Binder design against a Paenibacillus DUF2577 domain-containing protein

The target was a DUF2577 domain-containing protein from Paenibacillus, possibly a single domain of it.

Target sequence: MLDVIKKAGIGAVEAGQPVQVQFGQVVSLQPLAVRLDQRLTLPSGALVVPESLAARVLAVGDSLILLRMQGGQSYVVLDRMVTP

Starting minibinder: DKHSLKIDIDKLIDILKNSKDPAKDVGQIFKDAINKNKDPSFMDLILGAADILSVVFGSSDLSNDDKMEITDAVVSVYHEALASGGSKFPVIHQ

Here is the predicted structure of the unmutated complex.
């Protein structure tokens, strides 16, 4: 029952595609830019940095967890990954 | 085998339509889902946030400002949960 309800809600949202988890690396700080792969680097205008993360120190080379928003035009920065 | 948190989708939809403070209430949905899972994994937290935000950004009832406030609340709950898990998770929270 819950799966059917979730699918119905997601089905209405998926007319535009669901939020997807993506990973990227910081390549610039001023302006902020994040590389997803060798062909795609997100400019600062495509990135949404929540206030809860904005107080944290980022560095070039940091790995980020990103949420690709519906429509694929914006990415929310969720967190910074620990590098082993 | 990927385990996402059990998000109460019906309650989430009701909050997005009717709540006077949807950011607070969506944050509480996420907190409740986290608390009901005895031992959420790192990916459970990430996927749970993604599930909630998929519904939020698909809503036609919310302004962009409301969506951003809800996003900040969800990310804040995510960080709070990671801090409570300590070294269990592969991220740094300073």
């Amino acid at each position: 029952m819950l799966d059917v309800i979730k699918k119905a809600g997601i089905g209405a949202v998926e007319a535009g595609q669901p939020v997807q988890v993506q990973f990227g690396q910081v390549v610039s700080l001023q302006p902020l830019a994040v590389r997803l792969d060798q062909r795609l680097t997100l400019p600062s205008g495509a990135l949404v940095v929540p206030e809860s993360l904005a107080a944290r120190v980022l560095a070039v080379g940091d790995s980020l967890i990103l949420l690709r928003m519906q429509g694929g035009q914006s990415y929310v920065v969720l967190d910074r990954m620990v590098t082993p | 085998d990927k385990h996402s948190l059990k998000i109460d989708i019906d309650k989430l939809i009701d909050i997005l339509k009717n709540s006077k403070d949807p950011a607070k209430d969506v944050g509480q949905i996420f907190k409740d889902a986290i608390n009901k899972n005895k031992d959420p994994s790192f990916m459970d937290l990430i996927l749970g946030a993604a599930d909630i935000l998929s519904v939020v950004f698909g809503s036609s009832d919310l302004s962009n400002d409301d969506k951003m406030e809800i996003t900040d609340a969800v990310v804040s709950v995510y960080h709070e949960a990671l801090a409570s898990g300590g070294s269990k998770f592969p991220v740094i929270h300073q």

Every structure and outcome here is a computed prediction, not a laboratory measurement.

The first variant was Leu53Gln/Val91Ile. Leu53, in the binder's third helix, grazed target Val19 and Leu67, while Val91, in its C-terminal loop, lay against target Asp79. Following these mutations, the complex showed impaired predicted binding, and the starting design remained the reference. The variant could not be placed confidently on the target. A polar glutamine may have suited its hydrophobic neighbours poorly, but the two effects could not be separated.

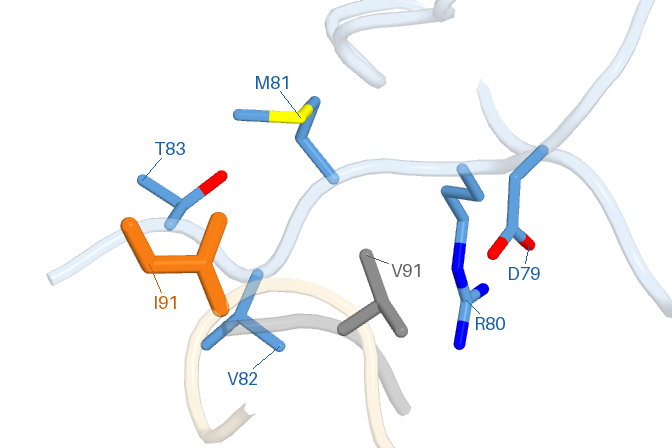
Val91Ile near target Asp79 to Thr83, with the variant overlaid on the earlier pose (old side chain gray, new one orange, target residues blue). In every panel, a dashed line is a polar contact in that particular model; the text follows the consensus of the predictions, so the two can differ.

Leu82Lys replaced a leucine in the binder's fourth helix that only brushed target Asp79. According to the structural model, it increased binding, and the variant became the reference. Lys82 formed a salt bridge with Asp79, although it also came near the positive target Arg56. The binder shifted, and its Ile46 left target Ile65. Giving the carboxylate a charged partner probably outweighed both costs.

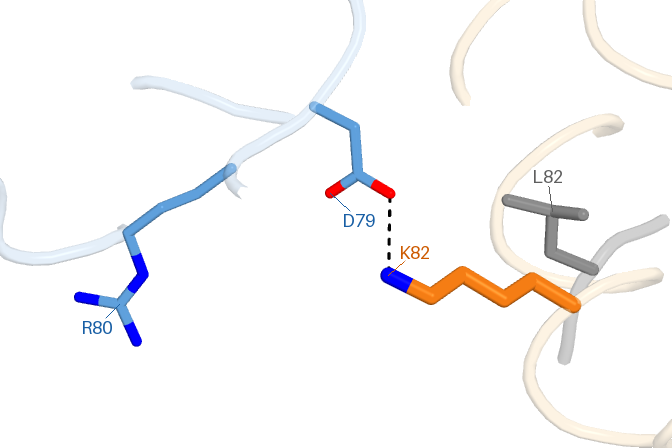
Leu82Lys with target Asp79 and Arg80.

Ile92Tyr altered a C-terminal loop residue that had no consistent contact with the target in this reference. Under this mutation, the modelled interface became neither stronger nor weaker, and the isoleucine was kept. The tyrosine found no lasting partner either, which probably explained the indifference.

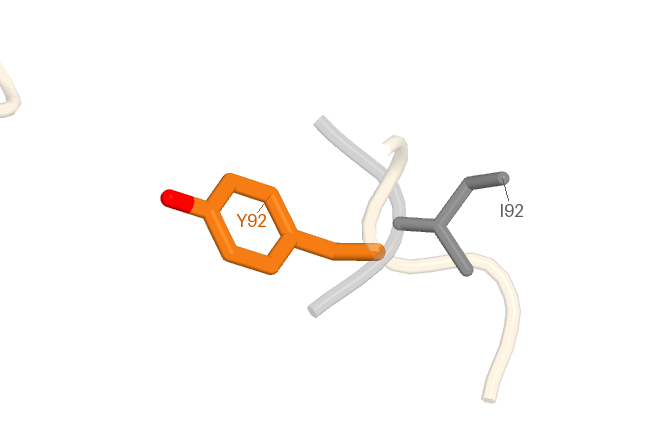
Ile92Tyr, with no target residue close enough to be drawn.

Met68Lys/Ser76Lys changed the binder's fourth helix, where Met68 rested on target Val48 and Ser76 skimmed target Ser52. Following these mutations, predicted binding improved greatly, and both entered the reference. The lysines touched much the same things as their predecessors, but the binder settled differently. Its Ala50, Leu53 and Phe57 gained packing on target Leu67, Met69 and Val76, respectively. Hydrogen bonds from binder Ser54 and Asp72 to the backbone of target Val19 and Ser52 disappeared, and binder Lys82 moved away from target Arg56. Better hydrophobic seating of the third helix plausibly drove the gain, though neither lysine could be credited alone.

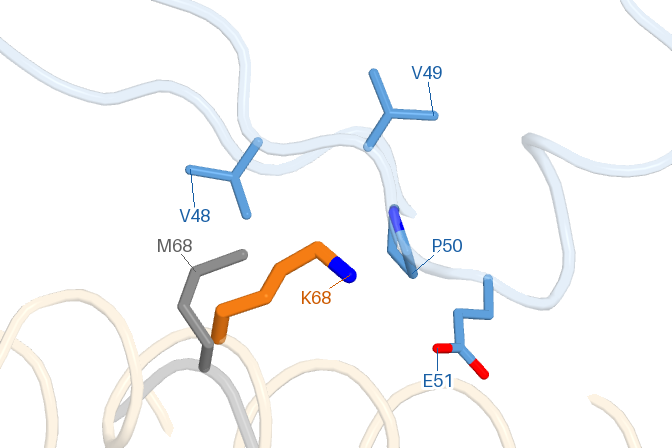
Met68Lys with target Val48, Val49, Pro50 and Glu51.

Next came Ile46Val/Val75Ala. Ile46, in the binder's third helix, contacted target Val21 and Leu78, and Val75, in the fourth, contacted target Pro50 and Leu78. The structural model indicated increased binding, and this variant became the reference. Val46 kept both partners, Ala75 kept only Pro50, and binder Ala49 now reached Leu78. Together, the smaller side chains may have let the helices sit closer around that protruding leucine.

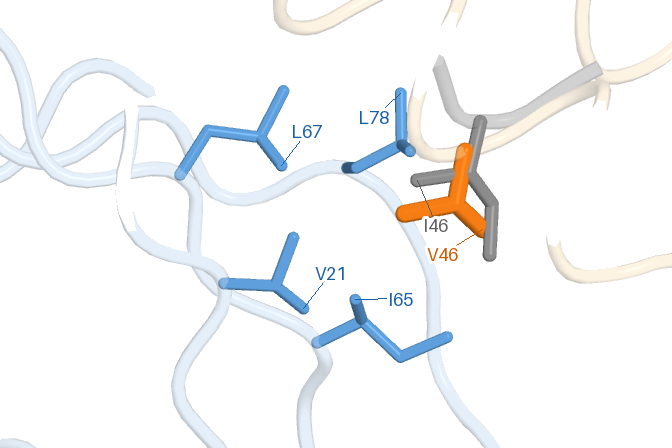
Ile46Val with target Val21, Ile65, Leu67 and Leu78.

Lys68Leu/Pro90Arg replaced the binder lysine lying on target Val48 and a loop proline with no regular target contact. Under these mutations, the predicted interface became much weaker, and the reference stood. Leu68 hardly reached Val48, Arg90 found no partner, and the binder moved, taking its Phe57 off Val48 too. A long, unbranched side chain may cover that valine better than leucine, although the arginine could also have contributed.

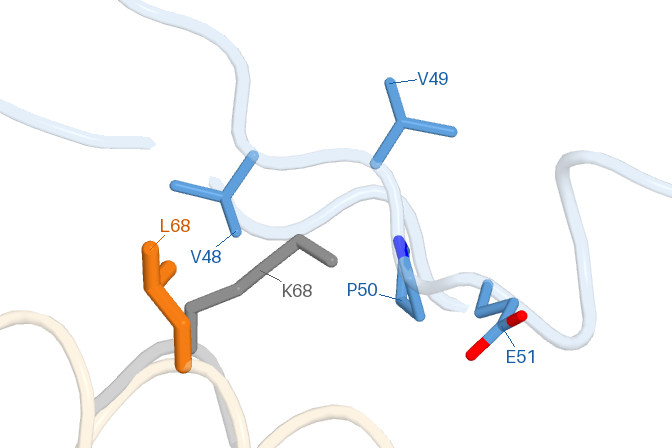
Lys68Leu with target Val48, Val49, Pro50 and Glu51.

Ile92Tyr was tried again in the current reference, where binder Ile92 leaned on target Val82. Following the mutation, computed binding was essentially unchanged, and it was not adopted. Tyr92 lay against target Met81 instead, apparently trading one peripheral hydrophobic contact for another of similar value.

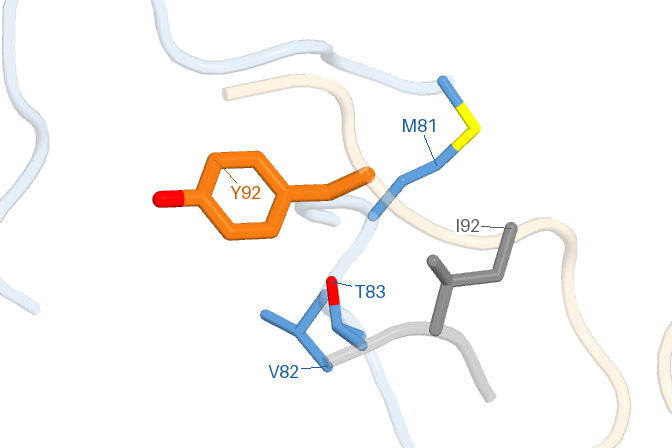
Ile92Tyr with target Met81, Val82 and Thr83, the old binder overlaid on the new pose.

In Ala49Val/Thr71Val, the binder's third helix lost an alanine touching target Leu78, and its fourth lost a threonine touching target Pro50 and Val76. According to the structural model, the pair decreased binding, so the reference was retained. Both valines kept the old contacts, with Val49 adding target Leu67 and Val71 adding target Val48. Binder Ser54 also gained a backbone hydrogen bond to target Gln70. However, binder Ala50 lost Leu67 and Phe57 lost Val48, suggesting that the valines displaced existing packing instead of filling empty space.

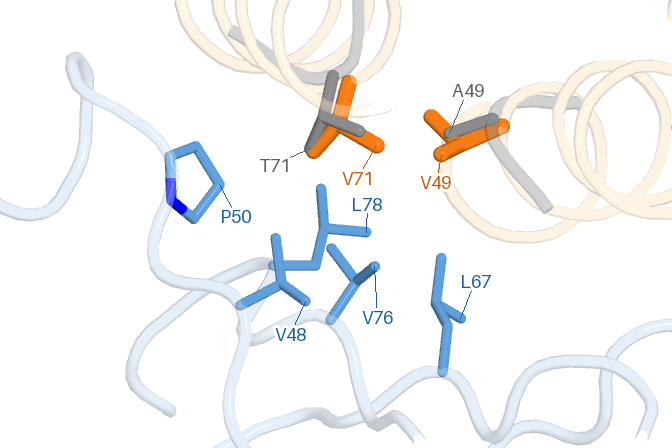
Thr71Val and Ala49Val with target Val48, Pro50, Leu67, Val76 and Leu78.

Ala49Val/Ile92Tyr combined changes to the binder alanine on target Leu78 and the isoleucine on target Val82. Under these mutations, the modelled interface became much weaker, and neither was kept. Val49 again touched target Leu67 and Leu78, while Tyr92 had no stable contact. As the binder shifted, its Ser54 hydrogen-bonded to the backbone of target Val19 and its His79 met target Ser52, but Ala50 left Leu67 and Phe57 left target Val48 and Val76. Since Ile92Tyr alone had been neutral, bulk at position 49 was the likelier cause.

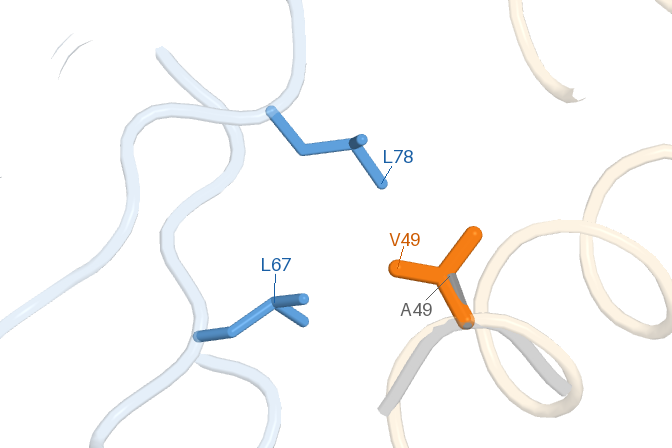
Ala49Val with target Leu67 and Leu78.

Asp72Lys/His79Ile changed polar residues in the binder's fourth helix. Asp72 lay against target Glu51 and hydrogen-bonded to its backbone despite their like charges. His79 hydrogen-bonded to the backbone of target Leu78 and rested on target Asp79. Following these mutations, predicted binding was severely impaired, and the reference stayed. No reliable binding arrangement emerged. Lysine might seem a better match for Glu51, but it cannot accept a hydrogen bond as aspartate can, and isoleucine's side chain forms none. Either loss may have mattered.

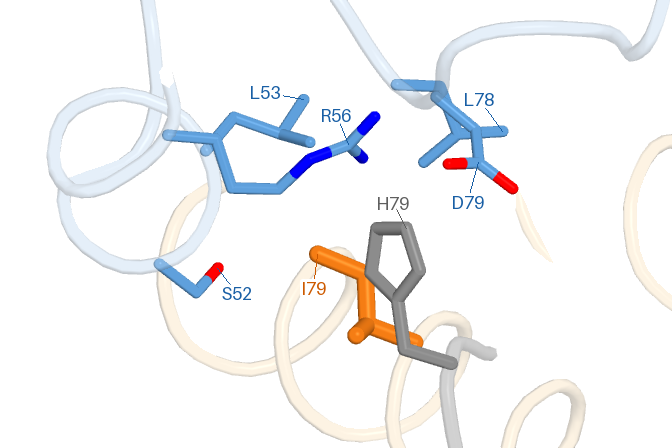
His79Ile with target Ser52, Leu53, Arg56, Leu78 and Asp79.

Phe42Leu/Ala49Arg altered the binder's third helix, where Phe42 sat on target Ile65 and Ala49 on target Leu78. The structural model showed a large decrease in binding, and the variant was dropped. Leu42 made no sustained contact, while Arg49 lay on Leu78 and hydrogen-bonded to its backbone. The binder moved, separating its Val46 from target Val21 and Leu78, and its Thr71 from target Val76. The shorter leucine may have lacked reach, and the long arginine may have wedged the surfaces apart.

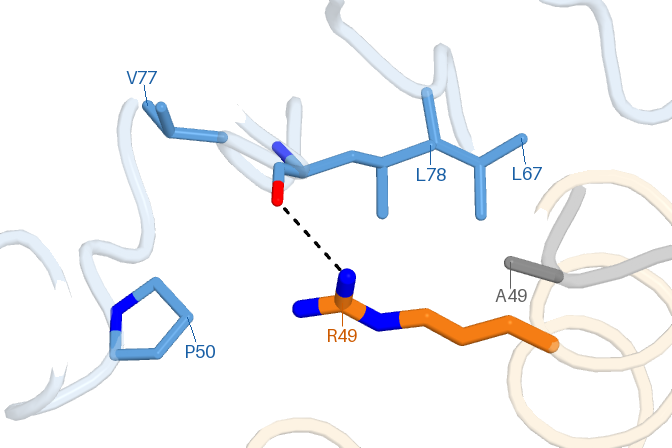
Ala49Arg with target Pro50, Leu67, Val77 and Leu78.

Leu53Arg/Asp72Ala replaced the binder leucine now seated on target Met69 and Val76, and the aspartate bonded to the backbone of target Glu51. Under these mutations, the predicted interface became far weaker, leaving the reference in place. The model gave no dependable placement. A charge on a hydrophobic patch and a missing hydrogen bond were both plausible causes, and each echoed an earlier variant, though neither position was tested alone.

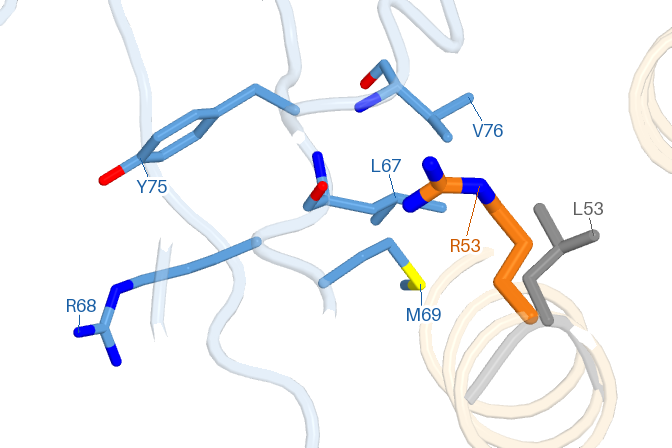
Leu53Arg with target Leu67, Arg68, Met69, Tyr75 and Val76, the variant overlaid on the earlier pose.

Ile13Leu/Ala49Leu changed a residue in the binder's first helix with no steady target contact, along with the alanine on target Leu78. Following these mutations, modelled binding fell sharply, and both were discarded. Leu13 still had no partner and Leu49 still touched Leu78, but the binder shifted, with its Ala50 leaving target Leu67 and its Phe57 leaving target Val76. This again suggested little room at position 49, although Leu13 might have disturbed the binder's own fold.

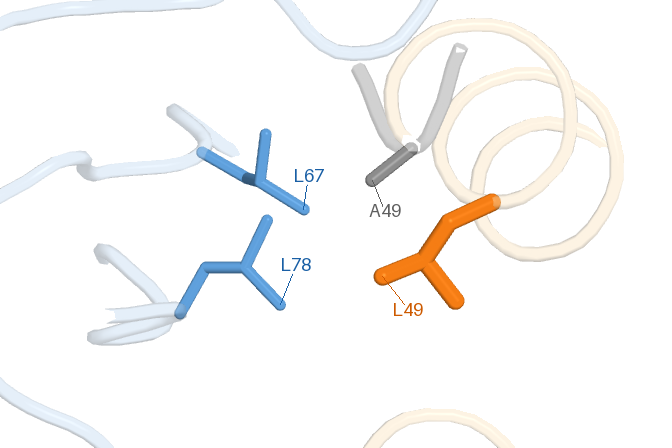
Ala49Leu with target Leu67 and Leu78.

Phe57Tyr/Thr71Leu involved a broadly connected residue of the binder's third helix. Phe57 nestled among target Val48, Met69, Gln70, Ser74 and Val76, with a backbone hydrogen bond to Gln70, while binder Thr71 touched target Pro50 and Val76. According to the structural model, the pair greatly decreased binding, and the reference held. Tyr57 retained only Met69, and Leu71 added Val48 to the threonine's contacts. In the altered pose, binder Ala49 lost target Leu78 and Leu53 lost Val76. The added hydroxyl, the larger leucine or both probably crowded a site that phenylalanine had fitted closely.

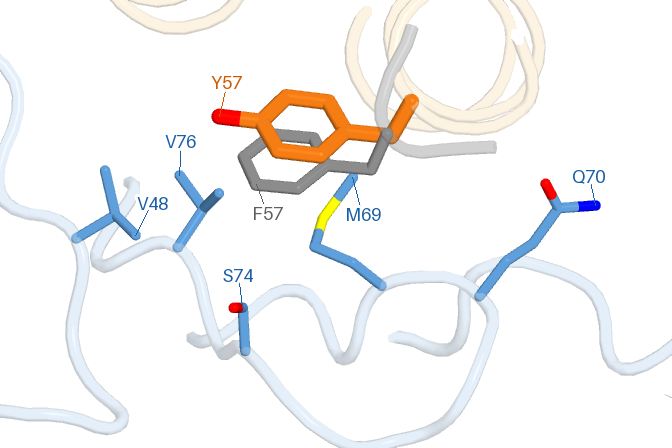
Phe57Tyr with target Val48, Met69, Gln70, Ser74 and Val76.

Ser59Gln changed the loop between the binder's third and fourth helices, where the serine had no persistent target contact. Under this mutation, the computed interface was about as strong as before, and the serine stayed. Glutamine made no lasting contact either, consistent with a position outside the binding surface.

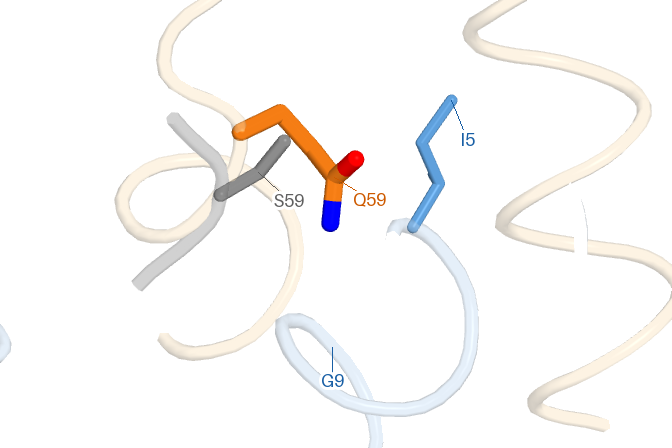
Ser59Gln with target Ile5 and Gly9.

Pro90Ser replaced the C-terminal loop proline, which did not regularly touch the target. Following the mutation, predicted binding was unchanged, as was the reference. Ser90 also stayed unengaged. Proline therefore seemed dispensable, making its removal an unlikely explanation for the Lys68Leu/Pro90Arg result.

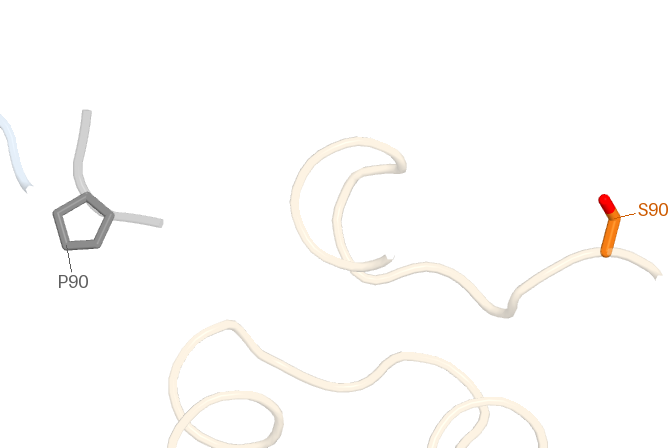
Pro90Ser, with the old binder overlaid on the new pose and no target residue close enough to be drawn.

Lys82His replaced the binder lysine that formed a salt bridge with target Asp79 and again lay near target Arg56. The structural model indicated greatly decreased binding, so the lysine was retained. His82 held no steady contact. The binder shifted, bringing its Val46, His79 and Phe89 onto target Ile65, Ser52 and Val82, respectively, while Phe57 left target Val48. Histidine is shorter and mostly uncharged at neutral pH, so this result, like the earlier gain over leucine, pointed to the value of the salt bridge.

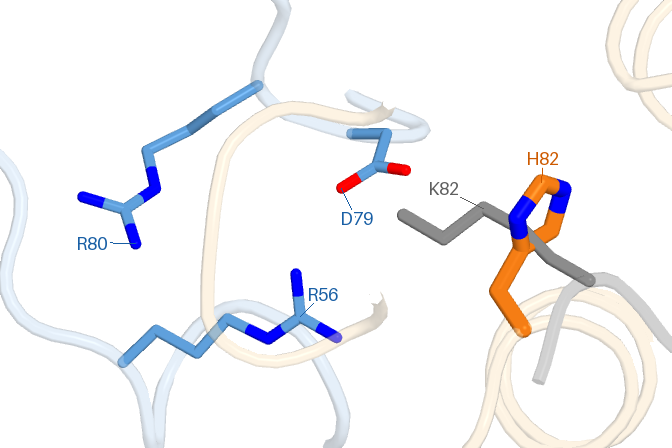
Lys82His with target Arg56, Asp79 and Arg80.

Thr71Val, on its own, changed the binder threonine resting on target Pro50 and Val76. Under this mutation, the modelled interface became weaker, and the threonine was kept. Val71 preserved both contacts and added target Val48, so the contacts did not explain the decline. It did show that this mutation could have accounted for the loss with Ala49Val/Thr71Val, leaving the cost of Val49 less certain.

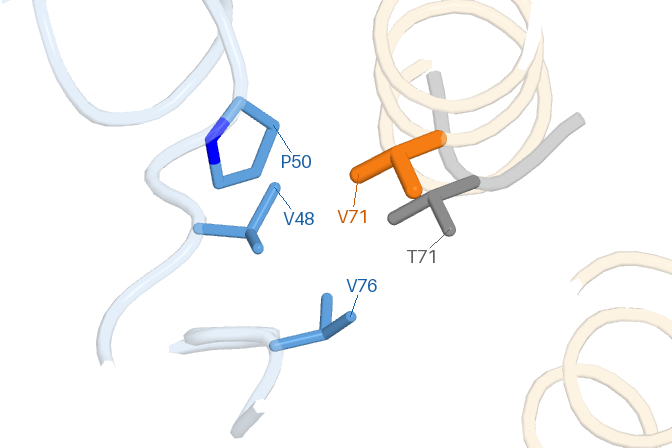
Thr71Val with target Val48, Pro50 and Val76.

The best design carried Ile46Val/Met68Lys/Val75Ala/Ser76Lys/Leu82Lys. It had a confidently modelled interface and was predicted to bind far better than the starting design.

Final sequence: DKHSLKIDIDKLIDILKNSKDPAKDVGQIFKDAINKNKDPSFMDLVLGAADILSVVFGSSDLSNDDKKEITDAVAKVYHEAKASGGSKFPVIHQ

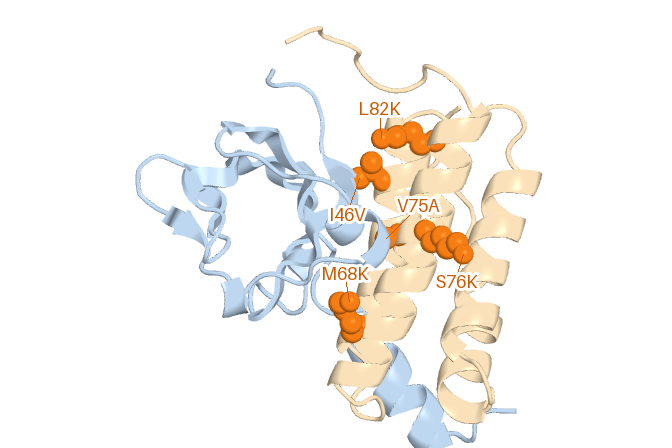
The final complex, with the target pale blue, the binder pale orange and side chains that differ from the start as orange spheres.

For this target, the predictions favored close hydrophobic packing by the binder's third helix. Phe57 filled the site around target Val48, Met69 and Val76, Leu53 covered Met69 and Val76, and Phe42 reached target Ile65. Small side chains suited the area around target Leu67 and Leu78: valine at binder position 46 and alanine at 49, 50 and 75. Every variant that enlarged position 49 fared worse, though each carried another mutation.

On the fourth helix, the predictions most directly supported lysine at 82, paired with target Asp79, and threonine over valine at 71. They also favored keeping Lys68 and Lys76 together, and preserving the hydrogen bonds from Asp72 and His79 to the target backbone. Binder Tyr78 hydrogen-bonded to target Asp79 but was never varied. Single mutations at loop positions 59, 90 and 92 made little difference. The changes to avoid, judging largely from paired mutations, were polar or charged residues at 53, extra bulk at 49, 57 or 71, and removal of the polar anchors, even where the replacement offered a new contact.